# Tuning a nanobody against a PAAR domain-containing protein

An aspartate, the first of two in a row, sits on a loop at this site on a PAAR domain-containing protein from Enterobacterales, close to a strand bearing aromatic side chains.

Target: MPVGHFLFQDDKTSCGGVITEGVSDHMHFGRLQACEDHSVTCGKHTGLFKIIGGLPDDFIHGRRIAGTLHSISTCPCRAEFVPSIYTDTYEFLPQQI

Starting nanobody: EVQLVESGGGLVQAGGSLRLSCAASGRTFSDLAMGWFRQAPGKERTFVARISRRGVIRYYADSVKGRFTISRDNAKNTVYLQMNSLKPEDTAIYYCAAEDDTPDGGYSIYWGQGTQVTVSS

Co-folded model of the target and the binder:
């Protein structure tokens, strides 16, 4: 059973970028929870990019929640995310018999 | 709009198990994420567990990970909380919650009336 981590503002990407956005009313340890379409920088390319992909059928204010199993950056590196809060995990249970 | 009725609470000895149920009516159950919260005497209501509307995403408070399991049966419009290895610290009123937070809808949360769980040492 795969286990993923939730992502937050100021979490890093594998290419040295940073998530710059989160939901203002969803915080853990003072960090705003990140969702699909939130902004992220790239460690190798200038400009602002987006989180693409999110948890199936799990939302905050209409945006899918971002998670390490489901999200990547739209930057040219297609970077994965590095979670900062290791205890904030979710279980992913794909539809099966 | 949505009515939630919890059941399965009671008195149990430490180390024991209980299964809570929450029956939903009034809306299409498969459109709702479901959760459990609890409130101990003199304390604020705290998160316990949540399951997405198709059951593919689950998550738990740290204090119950490995002991509690949330599940749902959409054919029966019911969400369950299996509670194993119960501790006196689990004593609380347990509330079922339903959340309707979709891309094309607003956010709504609906609460049940609660069911008492008491764990004796």
């Amino acid at each position: 059973m795969p286990v993923g981590h939730f992502l937050f503002q100021d979490d890093k990407t594998s290419c040295g970028g940073v998530i710059t956005e989160g939901v203002s009313d969803h915080m853990h340890f003072g960090r705003l929870q990140a969702c699909e379409d939130h902004s992220v920088t790239c460690g190798k390319h200038t400009g602002l990019f987006k989180i693409i992909g999110g948890l199936p059928d799990d939302f905050i204010h209409g945006r899918r929640i971002a998670g390490t199993l489901h999200s990547i950056s739209t930057c040219p590196c297609r970077a994965e995310f590095v979670p900062s809060i290791y205890t904030d995990t979710y279980e992913f249970l794909p539809q099966q018999i | 709009e949505v009515q939630l009725v919890e059941s399965g609470g009671g008195l149990v000895q430490a180390g024991g198990s209980l299964r809570l149920s929450c029956a939903a009516s009034g809306r299409t159950f498969s459109d709702l994420a479901m959760g459990w919260f609890r409130q101990a005497p003199g304390k604020e209501r705290t998160f316990v567990a949540r399951i997405s509307r198709r059951g593919v995403i689950r998550y738990y408070a740290d204090s119950v990970k490995g002991r509690f399991t949330i599940s749902r049966d959409n054919a029966k419009n019911t969400v369950y909380l299996q509670m194993n290895s119960l501790k006196p610290e689990d004593t609380a009123i347990y509330y079922c919650a339903a959340e309707d937070d979709t891309p094309d809808g607003g956010y709504s949360i609906y609460w049940g009336q609660g069911t008492q769980v008491t764990v004796s040492s």

Numbering is sequential along each chain, with no antibody scheme. Every structure and effect here comes from a model's prediction of the interface, and none is measured.

The binder's CDR2 initially lies against target D57 and D58 and pairs with the strand at target E91 and L93, while CDR3 reaches target F59 through G62. Each mutant is built on and compared with the baseline, the best design so far.

## R50S+S52N+R58G

The R50S+S52N+R58G mutant is predicted to bind far worse. Baseline R50 and R58 form salt bridges with target D58 and E91, and S52 rests on target D57. The mutant has no reliable pose. Losing both positive charges is a plausible cause, though the changes aren't tested separately.

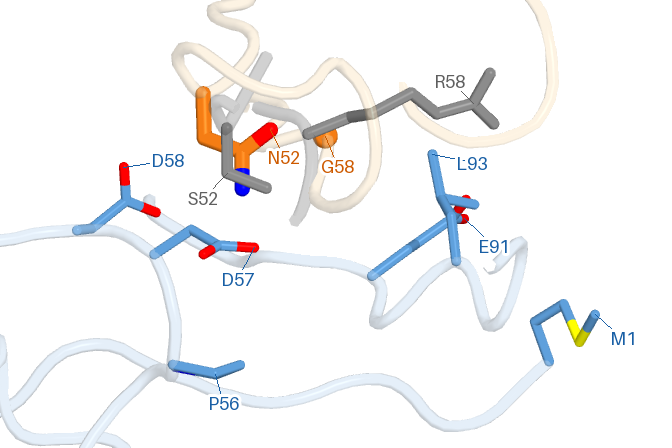
R58G and S52N near target D57, D58, E91 and L93, with old side chains gray, new ones orange and target residues blue. Here and below, any dashes link polar atoms that lie close in one sampled model; the discussion ignores those that don't recur across predictions.

## V56L

Per the model, V56L probably boosts affinity. Valine lies against target L93 and Q95. Leucine keeps the backbone pairing with L93, but packs against target P56 and D57 and hydrogen-bonds to D57 through its backbone, as binder G55 now does too. The longer side chain seems to seat CDR2 better on the target loop. This becomes the baseline.

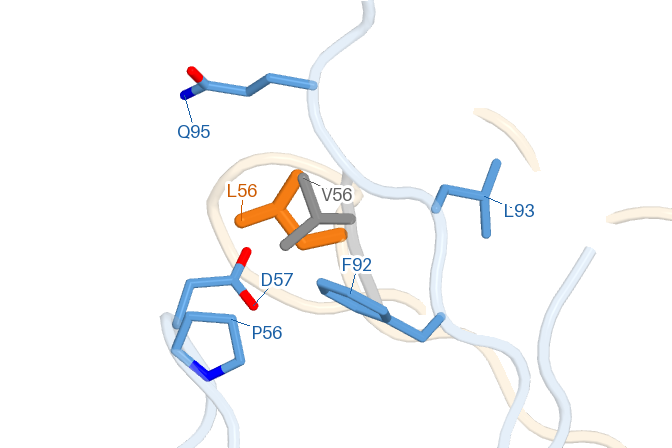
V56L beside target P56, D57 and L93.

## L56T

Swapping in L56T should leave a weaker binder. Threonine hydrogen-bonds to target D57 and touches target F92 and Q96, but gives up leucine's packing on target P56 and its backbone bond to D57. A short polar group seems a poor substitute.

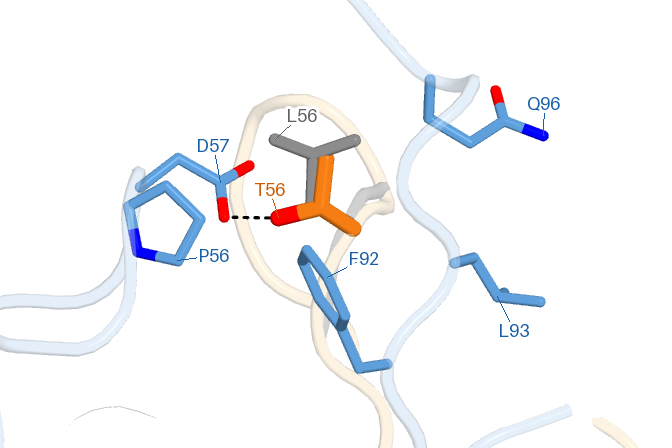
L56T among target P56, D57, F92 and Q96.

## R50I+L56Y+R58Y

With R50I+L56Y+R58Y, computed affinity is far lower, and the model cannot place the binder confidently. Both arginines that pair with target D58 and E91 are gone, and a bulky ring replaces the leucine against target P56. Any of these could be responsible.

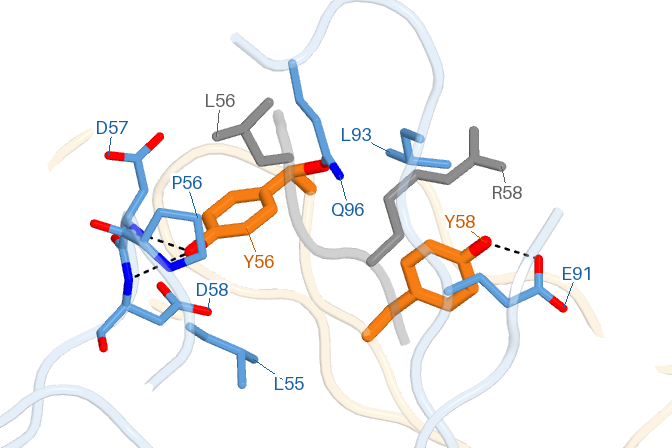
L56Y and R58Y near target P56, D57, E91 and L93.

## G55R

G55R performs much worse than the baseline in the prediction. Glycine's backbone bond to target D57 disappears, and arginine only grazes target D57, L93, Q96 and I97. Glycine allows backbone angles that other residues resist, which this turn may need.

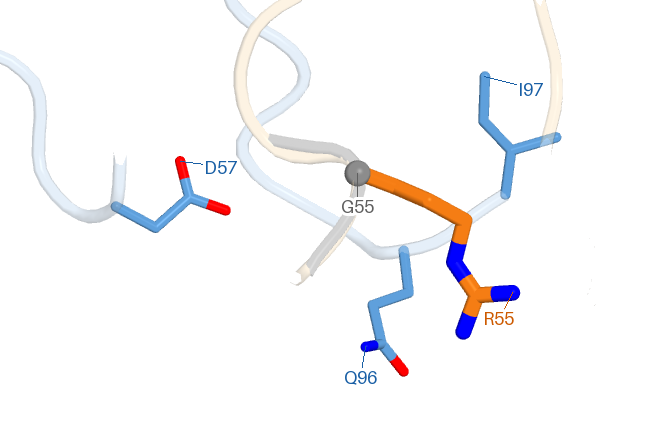
G55R near target D57, Q96 and I97.

## S52P+R58L+Y59D

Together, S52P+R58L+Y59D sharply decrease predicted affinity and leave no dependable pose. Proline lacks the hydroxyl S52 can offer target D57, leucine cannot form a salt bridge with target E91, and aspartate replaces a ring resting on target F6 and Y90. Their individual costs are unknown.

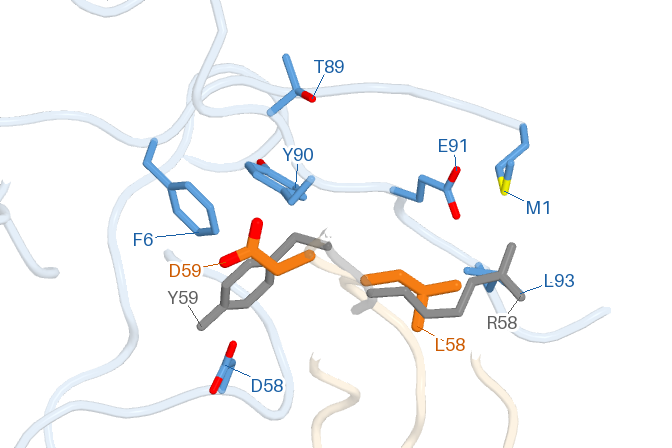
Y59D and R58L laid onto the earlier design's pose, near target F6, Y90 and E91.

## I57R

For I57R, the modelled interface is far weaker. Binder I57 nestles among target L55, D58, Y90 and F92, whereas the arginine mutant finds no convincing pose. That largely hydrophobic pocket probably cannot accommodate a long, charged side chain.

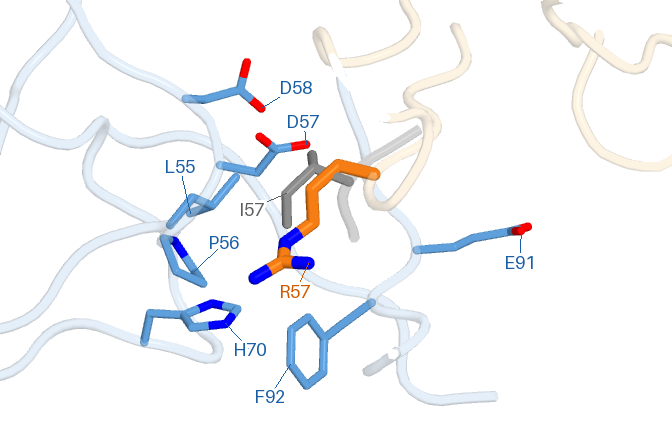
I57R near target L55, D58 and F92.

## L56R+R58Y+Y59F

The model suggests L56R+R58Y+Y59F greatly lowers affinity. Binder R56 still touches target P56 and D57 but loses the backbone bond to D57. Binder Y58 keeps backbone pairing with target E91, without the salt bridge. New packing appears, including binder F59 against target H28 and F29, but apparently does not compensate.

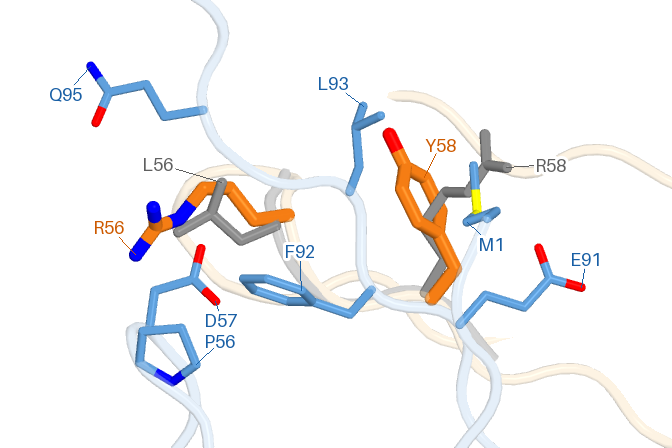
L56R and R58Y near target P56, D57, E91 and L93.

## I57Y

Putting in I57Y is expected to give a much weaker binder, with no trustworthy pose. Tyrosine is uncharged but considerably larger than isoleucine, so the pocket by target L55, Y90 and F92 may be limited in size too.

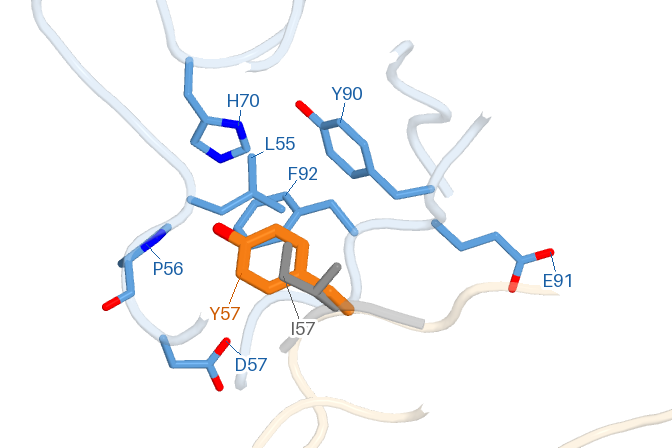
I57Y near target L55, Y90 and F92.

## L56E

Predicted affinity for L56E is far below the baseline's. Glutamate keeps the backbone pairing with target L93, but leaves target P56 for the stretch from F92 to Q95. Its carboxylate lies close to that of target D57, so repulsion probably adds to the lost packing and lost backbone bond to D57.

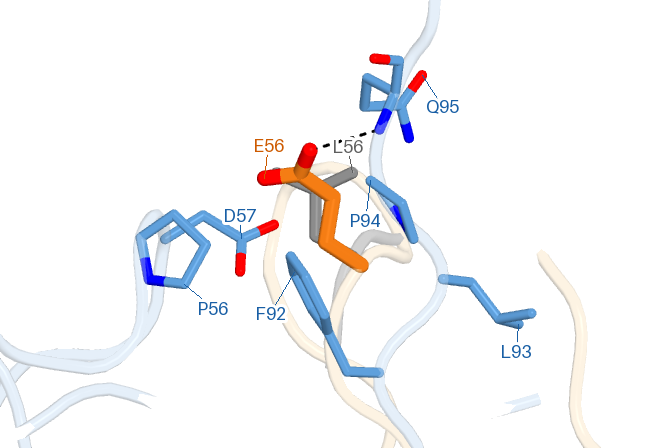
L56E beside target P56, D57, L93 and Q95.

## I57L+R58F+P103S

Against the target, I57L+R58F+P103S is modelled as much worse, and its placement is uncertain. Binder P103 only brushes target G62, so the likelier causes are the reshaped side chain in the hydrophobic pocket and the missing charge opposite target E91.

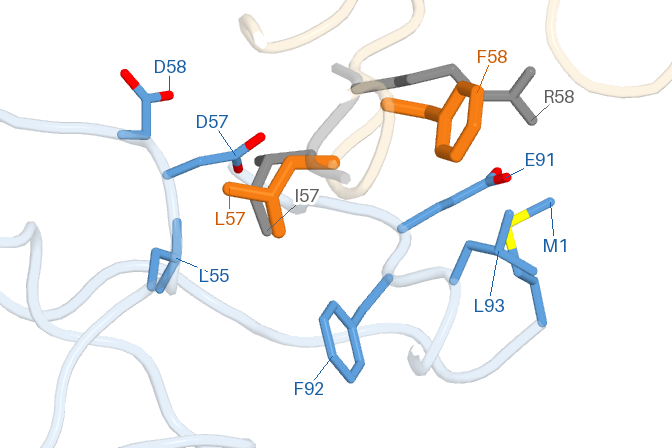
I57L and R58F near target L55, E91 and F92.

## R54M+T102S+D104S

Within the binder, R54M+T102S+D104S increases predicted affinity. Methionine keeps arginine's packing and backbone bond with target D57, and positions 102 and 104 make no lasting contact before or after. Binder D101 gains packing on target H61, but the contacts don't really explain the gain. All three changes enter the baseline.

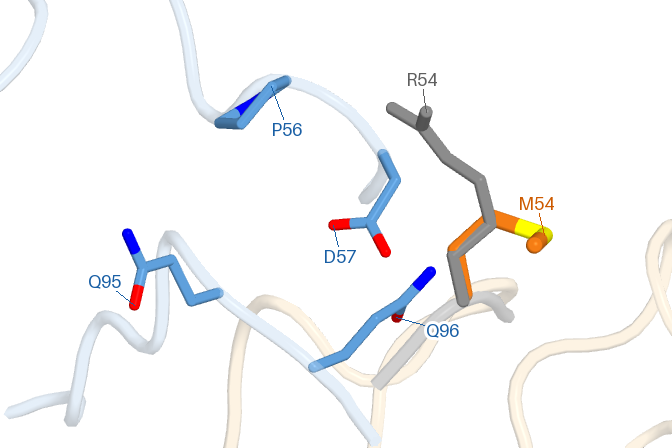
R54M near target P56, D57 and Q96.

## R50Q+L56I+R58H

The R50Q+L56I+R58H mutant is computed to bind far worse and has no settled pose. Glutamine and mostly neutral histidine are poor replacements for arginines facing target D58 and E91. Isoleucine, branched nearer the backbone, may also fit target P56 less well than leucine.

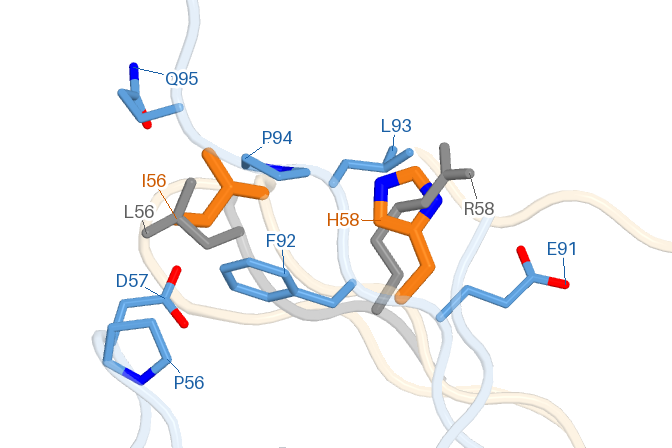
L56I and R58H near target P56, D57 and E91.

## A33M+Y59A+Y107V

According to the model, A33M+Y59A+Y107V probably lowers affinity. Position 33 still just skims target D58, and position 107 still touches target H61. Binder A59 keeps contact with target F6 but loses Y90, and neighbouring R58 loses its salt bridge to target E91. The tyrosine at 59 may help steady this stretch.

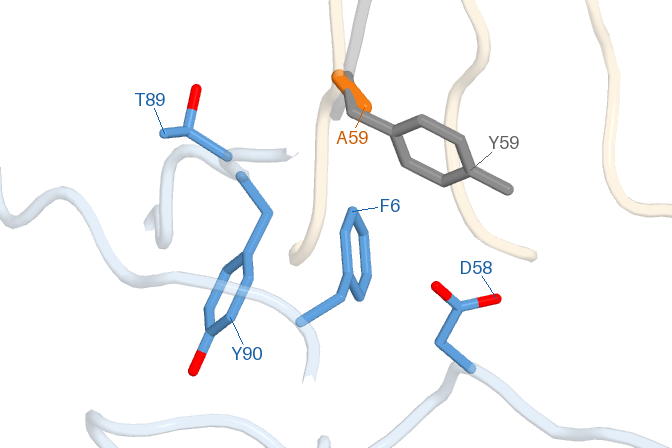
Y59A near target F6 and Y90.

## A33G+L56G+I57L

Introducing A33G+L56G+I57L should weaken binding greatly, and no credible pose emerges. Glycine at 56 strips away the side chain lying on target P56 and D57, while leucine at 57 alters the fit against target L55, Y90 and F92. The extra glycines may also loosen the loops.

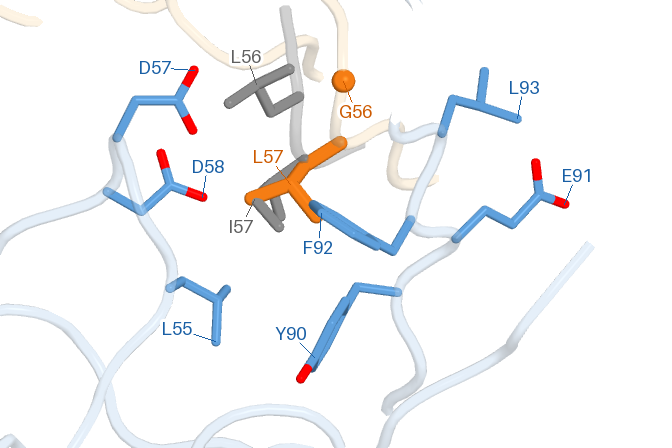
I57L and L56G near target L55, D57, Y90 and F92.

## M54R+L56E+P103E

For M54R+L56E+P103E, expected affinity is much lower. Binder R54 keeps methionine's contacts with target D57 and adds a backbone bond to target Q95, while E103 merely grazes target F59 and G62. Binder E56 again loses target P56 and puts negative charge beside D57, making it the main suspect given its result alone.

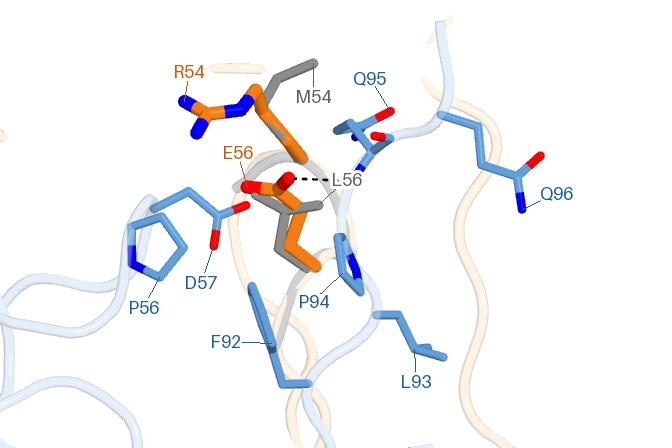
L56E and M54R near target P56, D57 and Q95.

## M54S+L56V+I109V

M54S+L56V+I109V fares far worse than the baseline in the model. Serine trades packing on target D57 for a hydrogen bond, and position 109 stays off the interface. Valine at 56 retreats to target L93, and binder positions 55 and 56 lose their backbone bonds to D57, reversing what V56L brought.

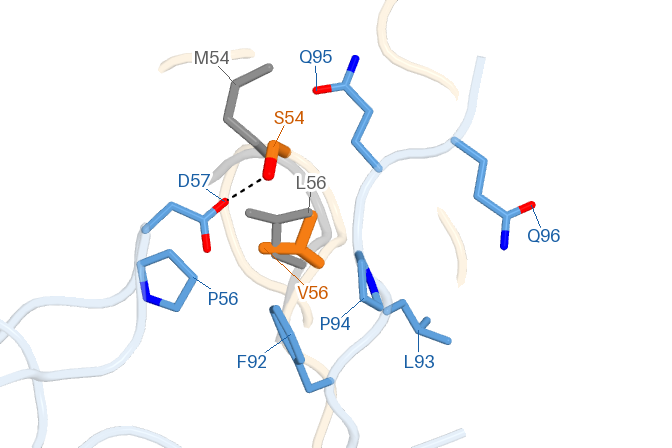
L56V and M54S near target P56, D57 and L93.

## A33R+M54R+P103E

The A33R+M54R+P103E combination increases predicted affinity. Where alanine hardly reaches target D58, binder R33 forms a salt bridge, replacing the one from R50, and hydrogen-bonds to the backbone of target F59. Binder R54 keeps its hold on target D57 and adds Q96, while E103 makes only glancing contact.

Binder Y59 also gains a hydrogen bond to target D58, and D101 gains backbone bonds with target H61 and G62, though Y107 leaves H61. R33 looks like the main contributor but is never tested alone. All three changes are kept.

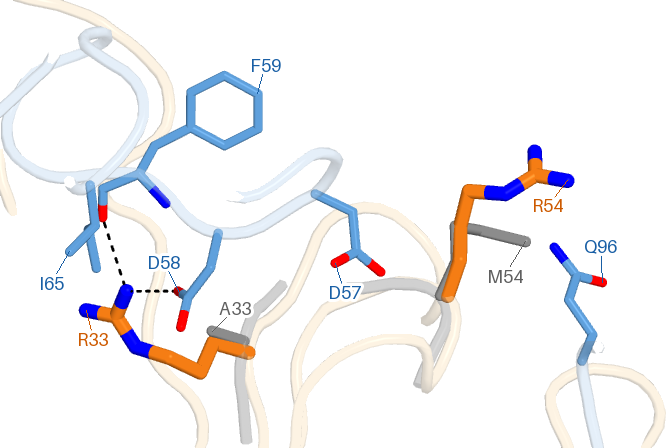
M54R and A33R near target D57, D58, F59 and Q96.

## What this target wants

The best design is that last mutant, carrying A33R+V56L+T102S+P103E+D104S relative to the start. It is predicted to bind far better than the starting nanobody, with a confidently modelled interface.

Final sequence: EVQLVESGGGLVQAGGSLRLSCAASGRTFSDLRMGWFRQAPGKERTFVARISRRGLIRYYADSVKGRFTISRDNAKNTVYLQMNSLKPEDTAIYYCAAEDDSESGGYSIYWGQGTQVTVSS

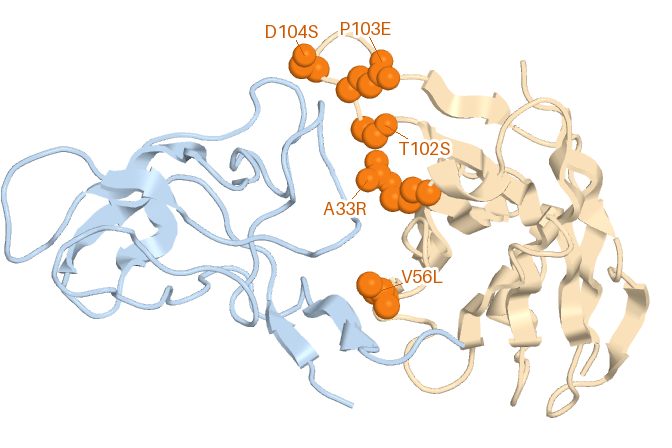
The final complex, with the target pale blue, the binder pale orange and side chains that differ from the start as orange spheres.

The predictions favor a CDR2 that grips target D57 with backbone hydrogen bonds while pairing with the strand at target E91 and L93. The clearest preferences, from single changes, are binder G55 in the turn, leucine at 56 against target P56, and compact, hydrophobic I57 among target L55, Y90 and F92.

With support only from combined changes, they also favor binder arginines at 58 and 33, facing target E91 and D58, and tyrosine at 59 over target F6 and Y90. Position 54 accepts arginine or methionine, both long enough to pack on target D57. Binder D101, never varied, holds target H61 and G62.

The predictions argue against arginine at binder position 55, a short polar or acidic residue at 56, a large or charged one at 57, and combinations that remove R58.